# A minibinder for a nucleotidyltransferase-like protein from Sphingobacteriaceae

Target sequence: MNIVFDEDTGLLVVGEHRLALDKFEEIFAHNEHRRYIFERFGKLLEIFKQISCSHIYVDGSFVTKKPRPNDIDVCWHKDEDREKRNIQLETLFKICPELILLNDAGNRKLIQDQFCADVFPANTTEGASGLMFKDFFQRDKNTNQAKGIIIIDLP

Starting binder sequence: MKKEVEKIIKKFLSKYGDKIIDISYSSDFDDADSSGGSEEGRRLISIYRRLLPLFRAEEKKEERRKKK

Predicted complex (target, then binder):
Amino acid sequence: MNIVFDEDTGLLVVGEHRLALDKFEEIFAHNEHRRYIFERFGKLLEIFKQISCSHIYVDGSFVTKKPRPNDIDVCWHKDEDREKRNIQLETLFKICPELILLNDAGNRKLIQDQFCADVFPANTTEGASGLMFKDFFQRDKNTNQAKGIIIIDLP
Amino acid sequence: MKKEVEKIIKKFLSKYGDKIIDISYSSDFDDADSSGGSEEGRRLISIYRRLLPLFRAEEKKEERRKKK
């Protein structure tokens, strides 16, 4: 393993840890429970690939030592070019419109049921904190300490 | 038809897609019809929600035929 956890907290050491998807699977999908989540997460990855998402961020209990996390927490990167981003959103509406409007509890539940995932836009501001979600999730909600996050580049 | 709805959505998302995403993830907008969000933001989300069921039905049909 070339990923480091803080032994006292079980959280990723601070920083962005870039991994290929197959290495991510090797490290984190190591038991039957986690493989179930990873397989459903794989369906979500196909959606991100179809919208030409360049990379995602993965955080939460799935990227800790916890044996049985409930789901996987994912932030997807919106293209910074407005015209390409409009195409991303247009395509996303056709294939998974629930991801555009996740403030609807029904949409969030559908995404969790379908993909075992909780999804956020990486480069959108979280209103209360003023941080982009990719930065907001590099803080542990229980202790307020900085923690690491995983980045996976998509083809 | 479905194609006409797609044209309307394309124009709508081209103008307002970023705003819809930003509003959707605002902490002031959780379960917050009573608290926050601009009237314009609520109107935009309302429009989006009215168009969504048309695509959910089509999406379920494509899923069943599925899978190429």

The binder had 68 residues, with two helices joined by a loop. Its site on the target combined a helical surface, including Leu89, Phe93 and Pro97, with a loop carrying Leu101, Leu102 and Asn103 and a strand carrying Phe120 and Pro121. Every target residue named here is numbered above 68, so lower numbers always belong to the binder.

All structures and effects on binding came from computation, not experiment. Each variant was made from the best design so far, the incumbent, and compared with it.

## Helix 1, the loop and the central patch

Computationally, the binder carrying tryptophan in place of Ile20, phenylalanine in place of Ser24 and valine in place of Tyr25 bound less favorably than the incumbent. No reliable complex emerged. Tyr25 had rested against target Leu102, Phe120, Pro121 and Phe133, a span that valine was probably too short to cover, although the added bulk at 20 and 24 could also have interfered.

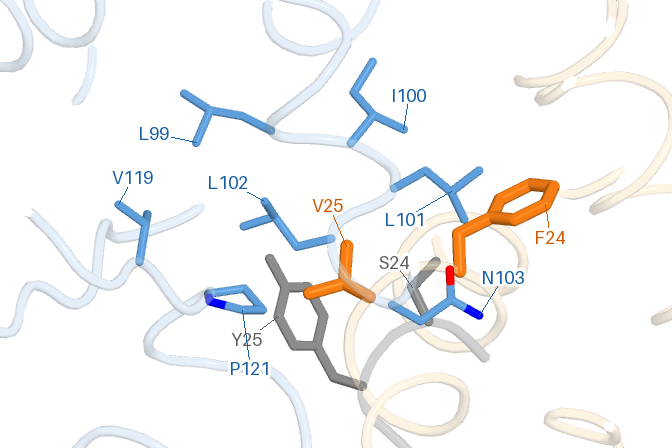
Valine for Tyr25 and phenylalanine for Ser24, laid onto the earlier pose near target Leu101, Leu102 and Pro121, with old side chains gray, new ones orange and target residues blue. Here and below, any dashes link polar atoms that lie close in one sampled model; the text goes by what most predictions agree on, which may be fewer bonds.

Proline in place of Ser24, leucine in place of Phe29 and glutamine in place of Leu52 left predicted affinity about level. Position 24 traded contact with target Leu101 for a backbone hydrogen bond to Asn103, position 29 moved from Asn103 to Arg108, and Gln52 still lay against Pro97. The gains and losses may have cancelled, and the incumbent stayed.

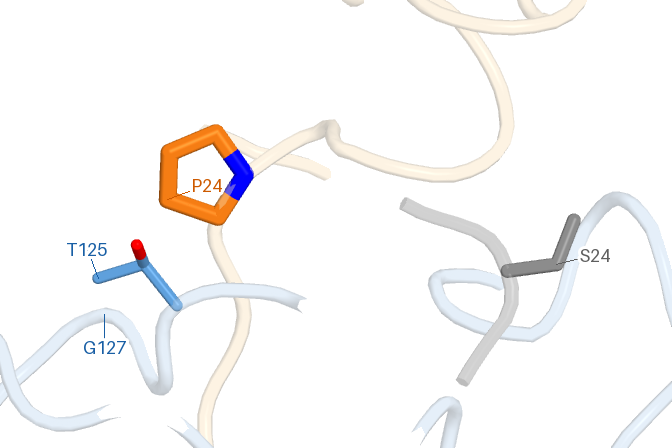
Proline for Ser24 near target Thr125 and Gly127, with the old binder laid onto the new pose.

With leucine in place of Phe29, histidine in place of Tyr48 and asparagine in place of Glu59, modelled affinity seemed lower. The binder's placement became uncertain. Leucine at 29 had just been tolerated and Glu59 had no stable contact, so suspicion fell on losing Tyr48, which had touched target Phe93, Ile100 and Leu101 and hydrogen-bonded to the backbone of Pro97.

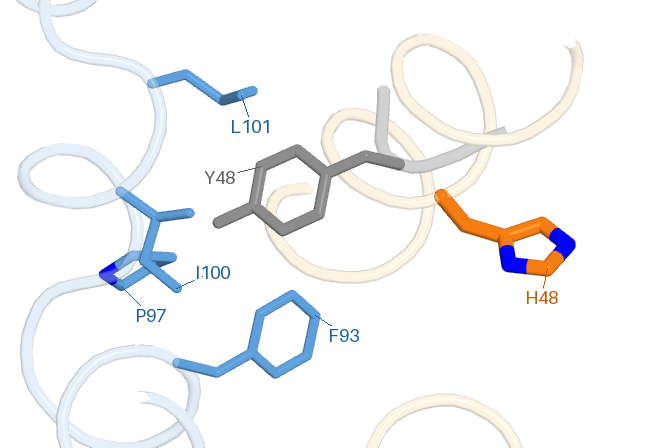
Histidine for Tyr48, with target Phe93, Pro97, Ile100 and Leu101.

The variant with leucine in place of Ile21 was computed to bind comparably to the incumbent and was not kept. It held on to target Leu89 and exchanged Pro121 for Ile100. This hydrophobic patch apparently accepted either shape of a medium-sized aliphatic side chain.

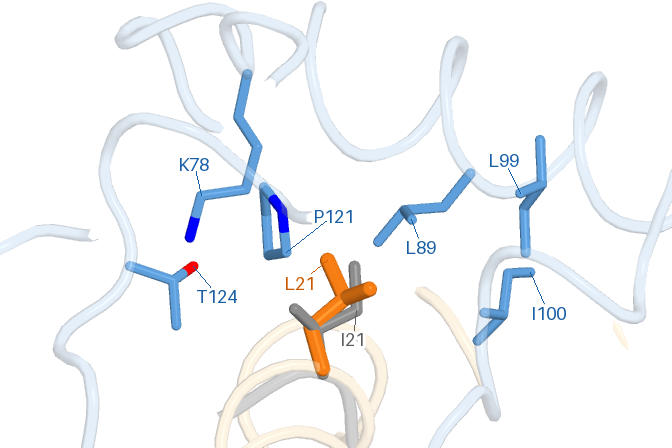
Leucine for Ile21, with target Leu89, Ile100 and Pro121.

Aspartate in place of Ser14, leucine in place of Tyr25 and phenylalanine in place of Tyr48 brought a predicted loss of affinity. No dependable structure of the complex resulted. Ser14 had only grazed target Arg82 and Asn86, but the other substitutions removed the ring at 25 and the hydrogen-bonding hydroxyl at 48. Either might have mattered.

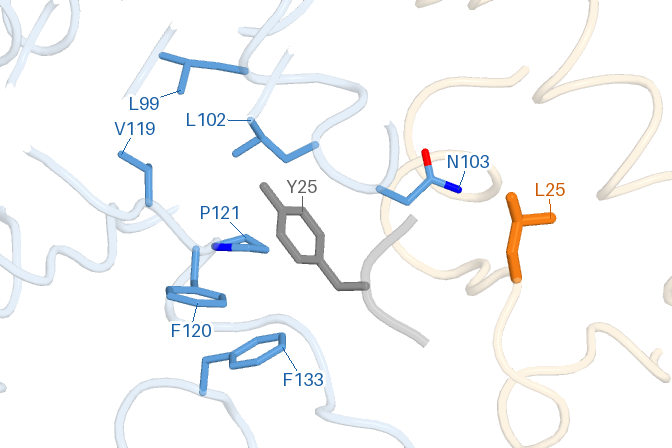
Leucine for Tyr25, laid onto the earlier pose beside target Leu102, Phe120, Pro121 and Phe133.

## The edges of the interface

Isoleucine in place of Glu63 seemingly left computed affinity unchanged, and the incumbent stood. Neither side chain, near the end of helix 2, held a contact with the target, so the added hydrophobic surface had no evident partner.

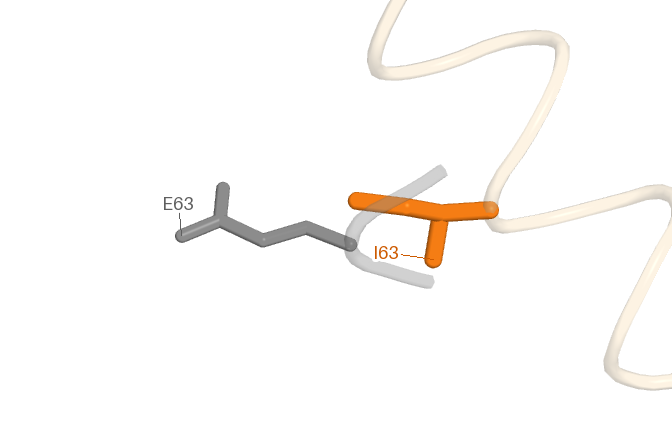
Isoleucine for Glu63, with the old binder laid onto the new pose and no target residue near enough to draw.

In the model, the binder carrying asparagine in place of Ile20, arginine in place of Asp22 and aspartate in place of Arg56 bound less favorably. It could not be positioned reliably. Asp22 had formed a salt bridge with target Lys78, and Arg56 another with Glu98. Reversing both charges plausibly turned attraction into repulsion, while Ile20 had only brushed Ile100.

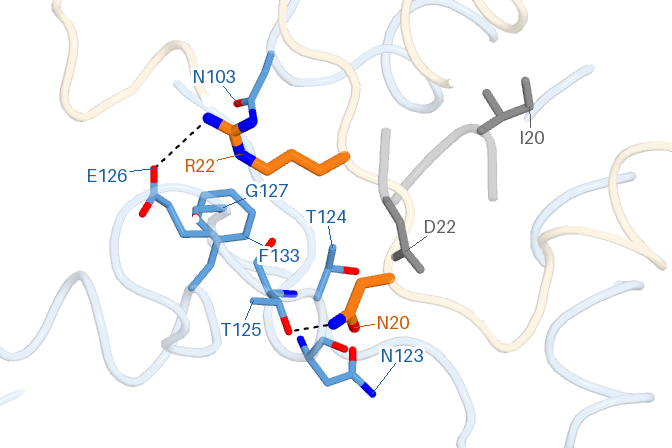
Arginine for Asp22 and asparagine for Ile20, with target Asn103, Thr124, Glu126 and Phe133.

Tyrosine in place of Phe29 gave roughly the same predicted affinity and was set aside. Phenylalanine had leaned on target Asn103, whereas tyrosine found no lasting partner, suggesting that this loop contact contributed little.

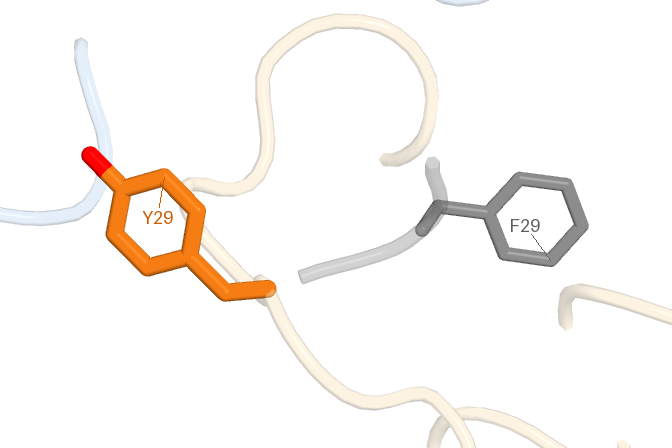
Tyrosine for Phe29, with the old binder laid onto the new pose and no target residue within drawing range.

With asparagine in place of Ser14, lysine in place of Ile21 and leucine in place of Arg49, predicted affinity appeared lower. The arrangement of the complex was doubtful. Lysine put a charge where isoleucine had met the nonpolar target residues Leu89 and Pro121, a likely cost, though Arg49, which had lain along Leu101, was also gone.

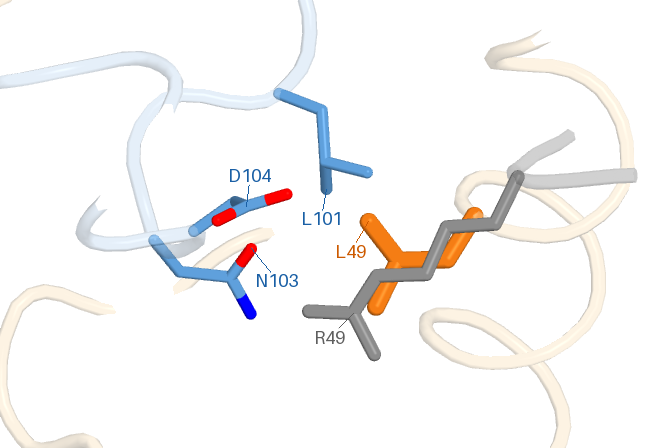
Leucine for Arg49, laid onto the earlier pose near target Leu101, Asn103 and Asp104.

## The surface around target Phe93

Computationally, the binder carrying arginine in place of Leu13, valine in place of Ile45 and glutamate in place of Arg56 compared unfavorably with the incumbent. No trustworthy complex was obtained. Each substitution offered a possible cause: a charge beside target Phe93, a shorter reach toward Leu101, and an acid facing Glu98.

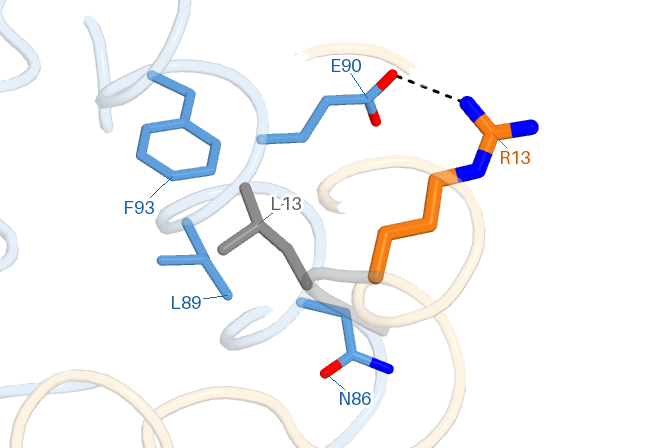
Arginine for Leu13, with target Leu89, Glu90 and Phe93.

Glutamine in place of Tyr48, leucine in place of Phe55 and asparagine in place of Arg56 led to a predicted drop in affinity. The binding mode was unresolved. Both rings had touched target Phe93, so the variant probably uncovered that hydrophobic residue, besides giving up the charge that paired with Glu98.

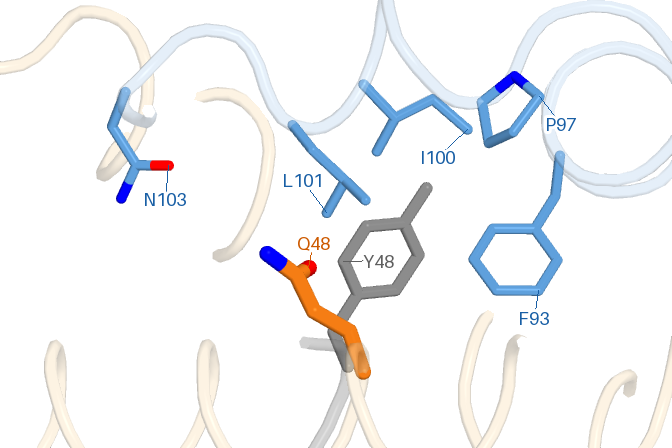
Glutamine for Tyr48, with target Phe93, Pro97, Ile100 and Leu101.

Modelled affinity seemed weaker with glutamate in place of Tyr48, lysine in place of Arg49 and asparagine in place of Leu52. The binder had no well-defined position. The original residues had covered target Phe93, Pro97, Ile100 and Leu101, a nonpolar surface that would poorly repay burying an acid. Every replacement of Tyr48 had now accompanied a loss, though none was tested alone.

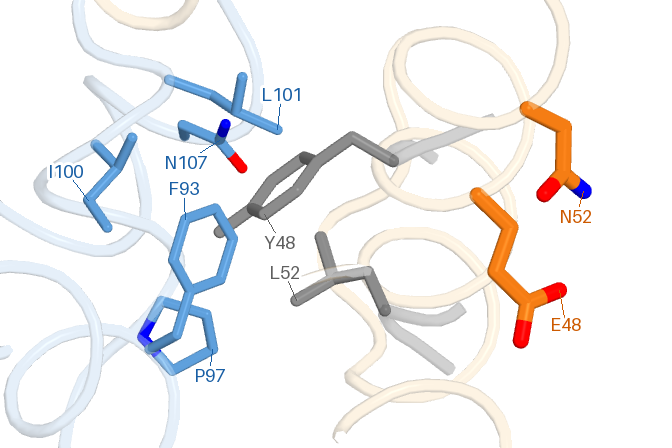
Glutamate for Tyr48 and asparagine for Leu52, with target Phe93, Pro97, Ile100 and Leu101.

The binder carrying serine in place of Leu13 was computed to bind less well than the incumbent. This substitution alone left the complex uncertain. Leucine had sat against target Phe93, and small, polar serine presumably could not replace that packing. A need for a hydrophobic side chain here also fitted the earlier variant with arginine.

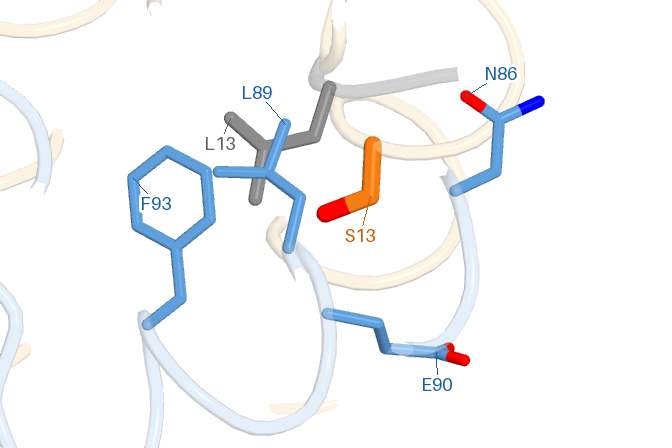
Serine for Leu13, with target Leu89, Glu90 and Phe93.

Lysine in place of Arg56 produced a predicted gain in affinity, and this variant became the incumbent. Lysine kept the positive charge but showed no persistent contact, whereas arginine had paired with target Glu98. Elsewhere, binder Phe29 picked up Leu101. These contacts did not clearly explain the gain.

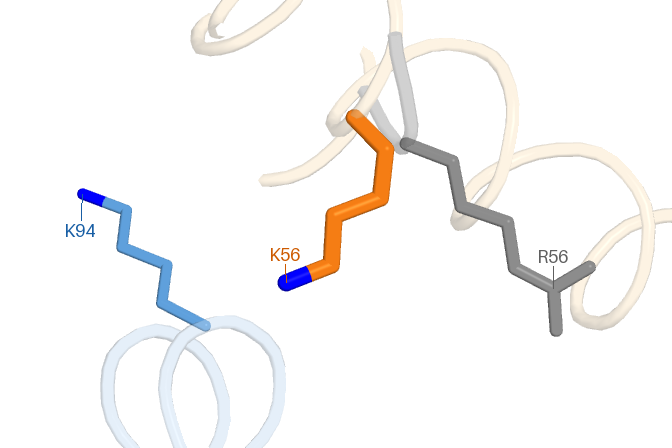
Lysine for Arg56 near target Lys94, with the old binder laid onto the new pose.

## Helix 1 and the connecting loop

With tryptophan in place of Asp18, phenylalanine in place of Tyr25 and glutamate in place of Arg49, predicted affinity appeared far lower. No credible complex formed in the model. In the incumbent, Asp18 had a salt bridge with target Arg85, Arg49 had one with Asp104, and Tyr25 hydrogen-bonded to the backbone of Leu99. The variant removed the groups behind those interactions and likely set an acid against Asp104.

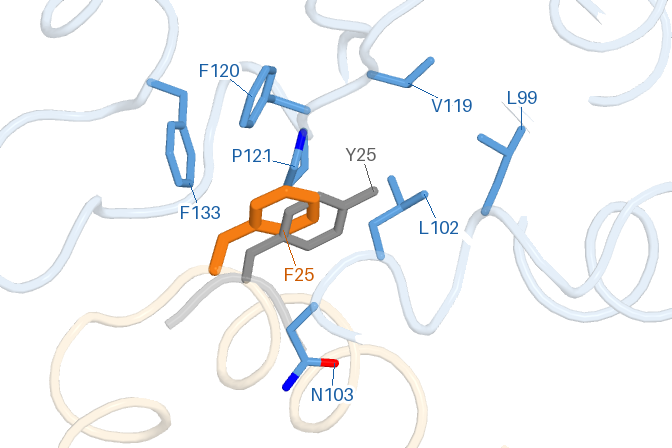
Phenylalanine for Tyr25, with target Leu99, Leu102, Phe120 and Phe133.

Computationally, the binder carrying aspartate in place of Glu6 bound much like the incumbent, which was retained. Glutamate had no regular partner, and the shorter acid only skimmed target Lys94, as suited a peripheral position.

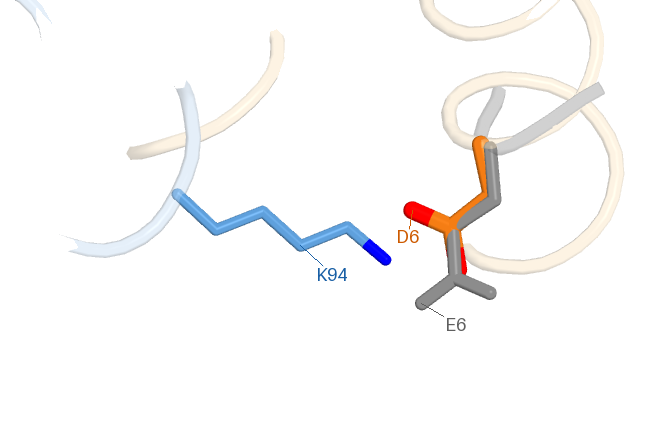
Aspartate for Glu6, with target Lys94.

Phenylalanine in place of Tyr25, lysine in place of Phe29 and valine in place of Leu52 yielded a large predicted gain in affinity, and all were carried forward. Phe25 still met target Leu102, Phe120, Pro121 and Phe133. It lost the hydrogen bond to Leu99 but formed a backbone-to-backbone one with Gly127. Lys29 gave up contacts with Leu101, Asn103 and Asp104, while Val52 preserved those with Phe93 and Pro97.

The end of helix 1 may have settled better, but no single substitution could be credited. The hydroxyl of Tyr25 was evidently dispensable here, which pointed to the substitutions at 18 and 49 as the likelier causes of the earlier large loss.

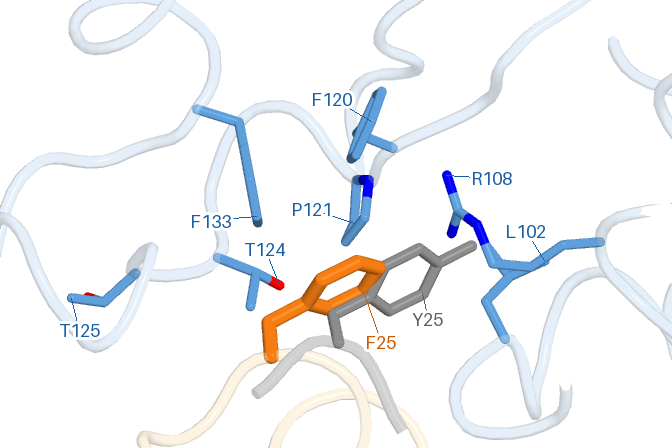
Phenylalanine for Tyr25, with target Leu102, Phe120, Pro121 and Phe133.

With phenylalanine in place of Ile21, modelled affinity seemed much lower than the incumbent's. The ring kept target Leu89 and Pro121, lost Ile100, and reached Trp76, Lys78 and Thr124. Nearby, binder Ile20 left Leu101, and Asp18 stopped packing against Arg85 while pairing with Arg82. Since leucine had been tolerated, the larger ring probably nudged helix 1 out of its best fit. A wider reach did not ensure better predicted binding.

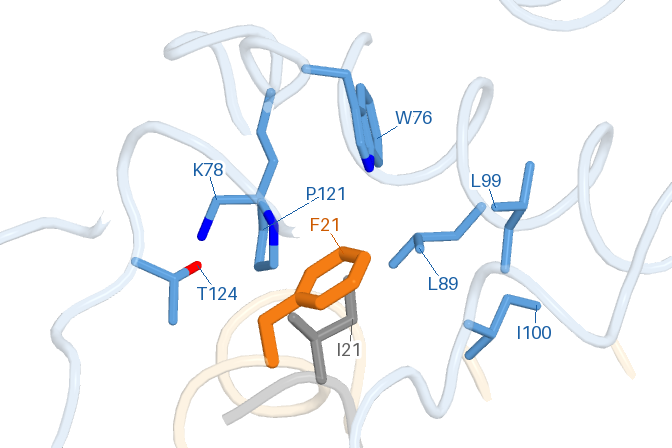
Phenylalanine for Ile21, with target Trp76, Lys78, Leu89, Pro121 and Thr124.

The binder carrying glycine in place of Asp28, phenylalanine in place of Ser34 and tyrosine in place of Phe55 was computed to bind more favorably, and it became the incumbent. Neither old loop residue had engaged the target. Now Gly28 lightly touched target Glu126, Gly127 and Ala128, and Phe34 rested on Asn103, while Tyr55 retained Phe93 and Lys94.

Binder Lys29 also reached Phe120 and made a backbone hydrogen bond to Arg108, despite their like charges, as Ser24 lost hydrogen bonds to Leu102 and Asn103. Glycine's flexibility may have let the loop lie closer, though its effect was not isolated.

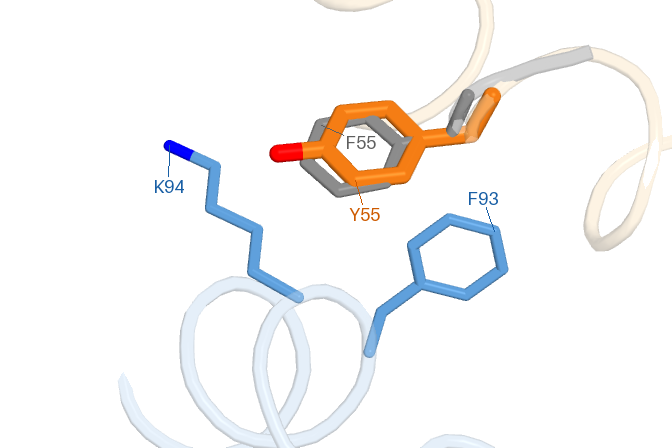
Tyrosine for Phe55, with target Phe93 and Lys94.

## What this target wants from a binder

That variant was the best overall, with a confidently modelled interface and far better predicted binding than the start. It carried Phe25, Gly28, Lys29, Phe34, Val52, Tyr55 and Lys56.

Final binder sequence: MKKEVEKIIKKFLSKYGDKIIDISFSSGKDDADFSGGSEEGRRLISIYRRLVPLYKAEEKKEERRKKK

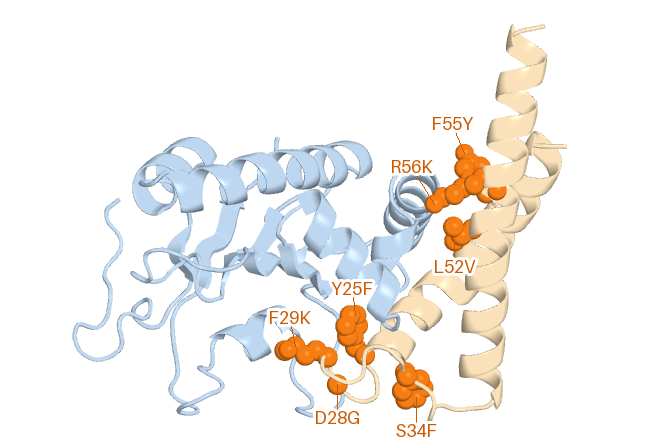
The final complex, with the target pale blue, the binder pale orange and side chains that differ from the start as orange spheres.

The predictions favored hydrophobic cover for target Phe93, supplied by binder Ile9, Leu13, Tyr48, Leu51, Val52 and Tyr55. The evidence was most direct for Leu13. Tyr48 appeared worth keeping for both its ring and its hydrogen bond to Pro97, with Ile45 alongside on Leu101. Position 21 suited a medium-sized aliphatic side chain against Leu89, and position 25 an aromatic ring among Leu102, Phe120, Pro121 and Phe133.

Around this core, the favored design matched the target's charges, pairing Asp18 with Arg85, Arg49 with Asp104 and, in the final model, Lys56 with Glu98. Its loop added Phe34 against Asn103 and Lys29 against Phe120, Phe133, Phe136 and Phe137, although these substitutions were only tested in groups.

The predictions argued most clearly against a small polar residue at 13 and a bulky ring at 21. More tentatively, they disfavored aliphatic residues at 25, replacement of Tyr48, and reversed charges at the salt bridges.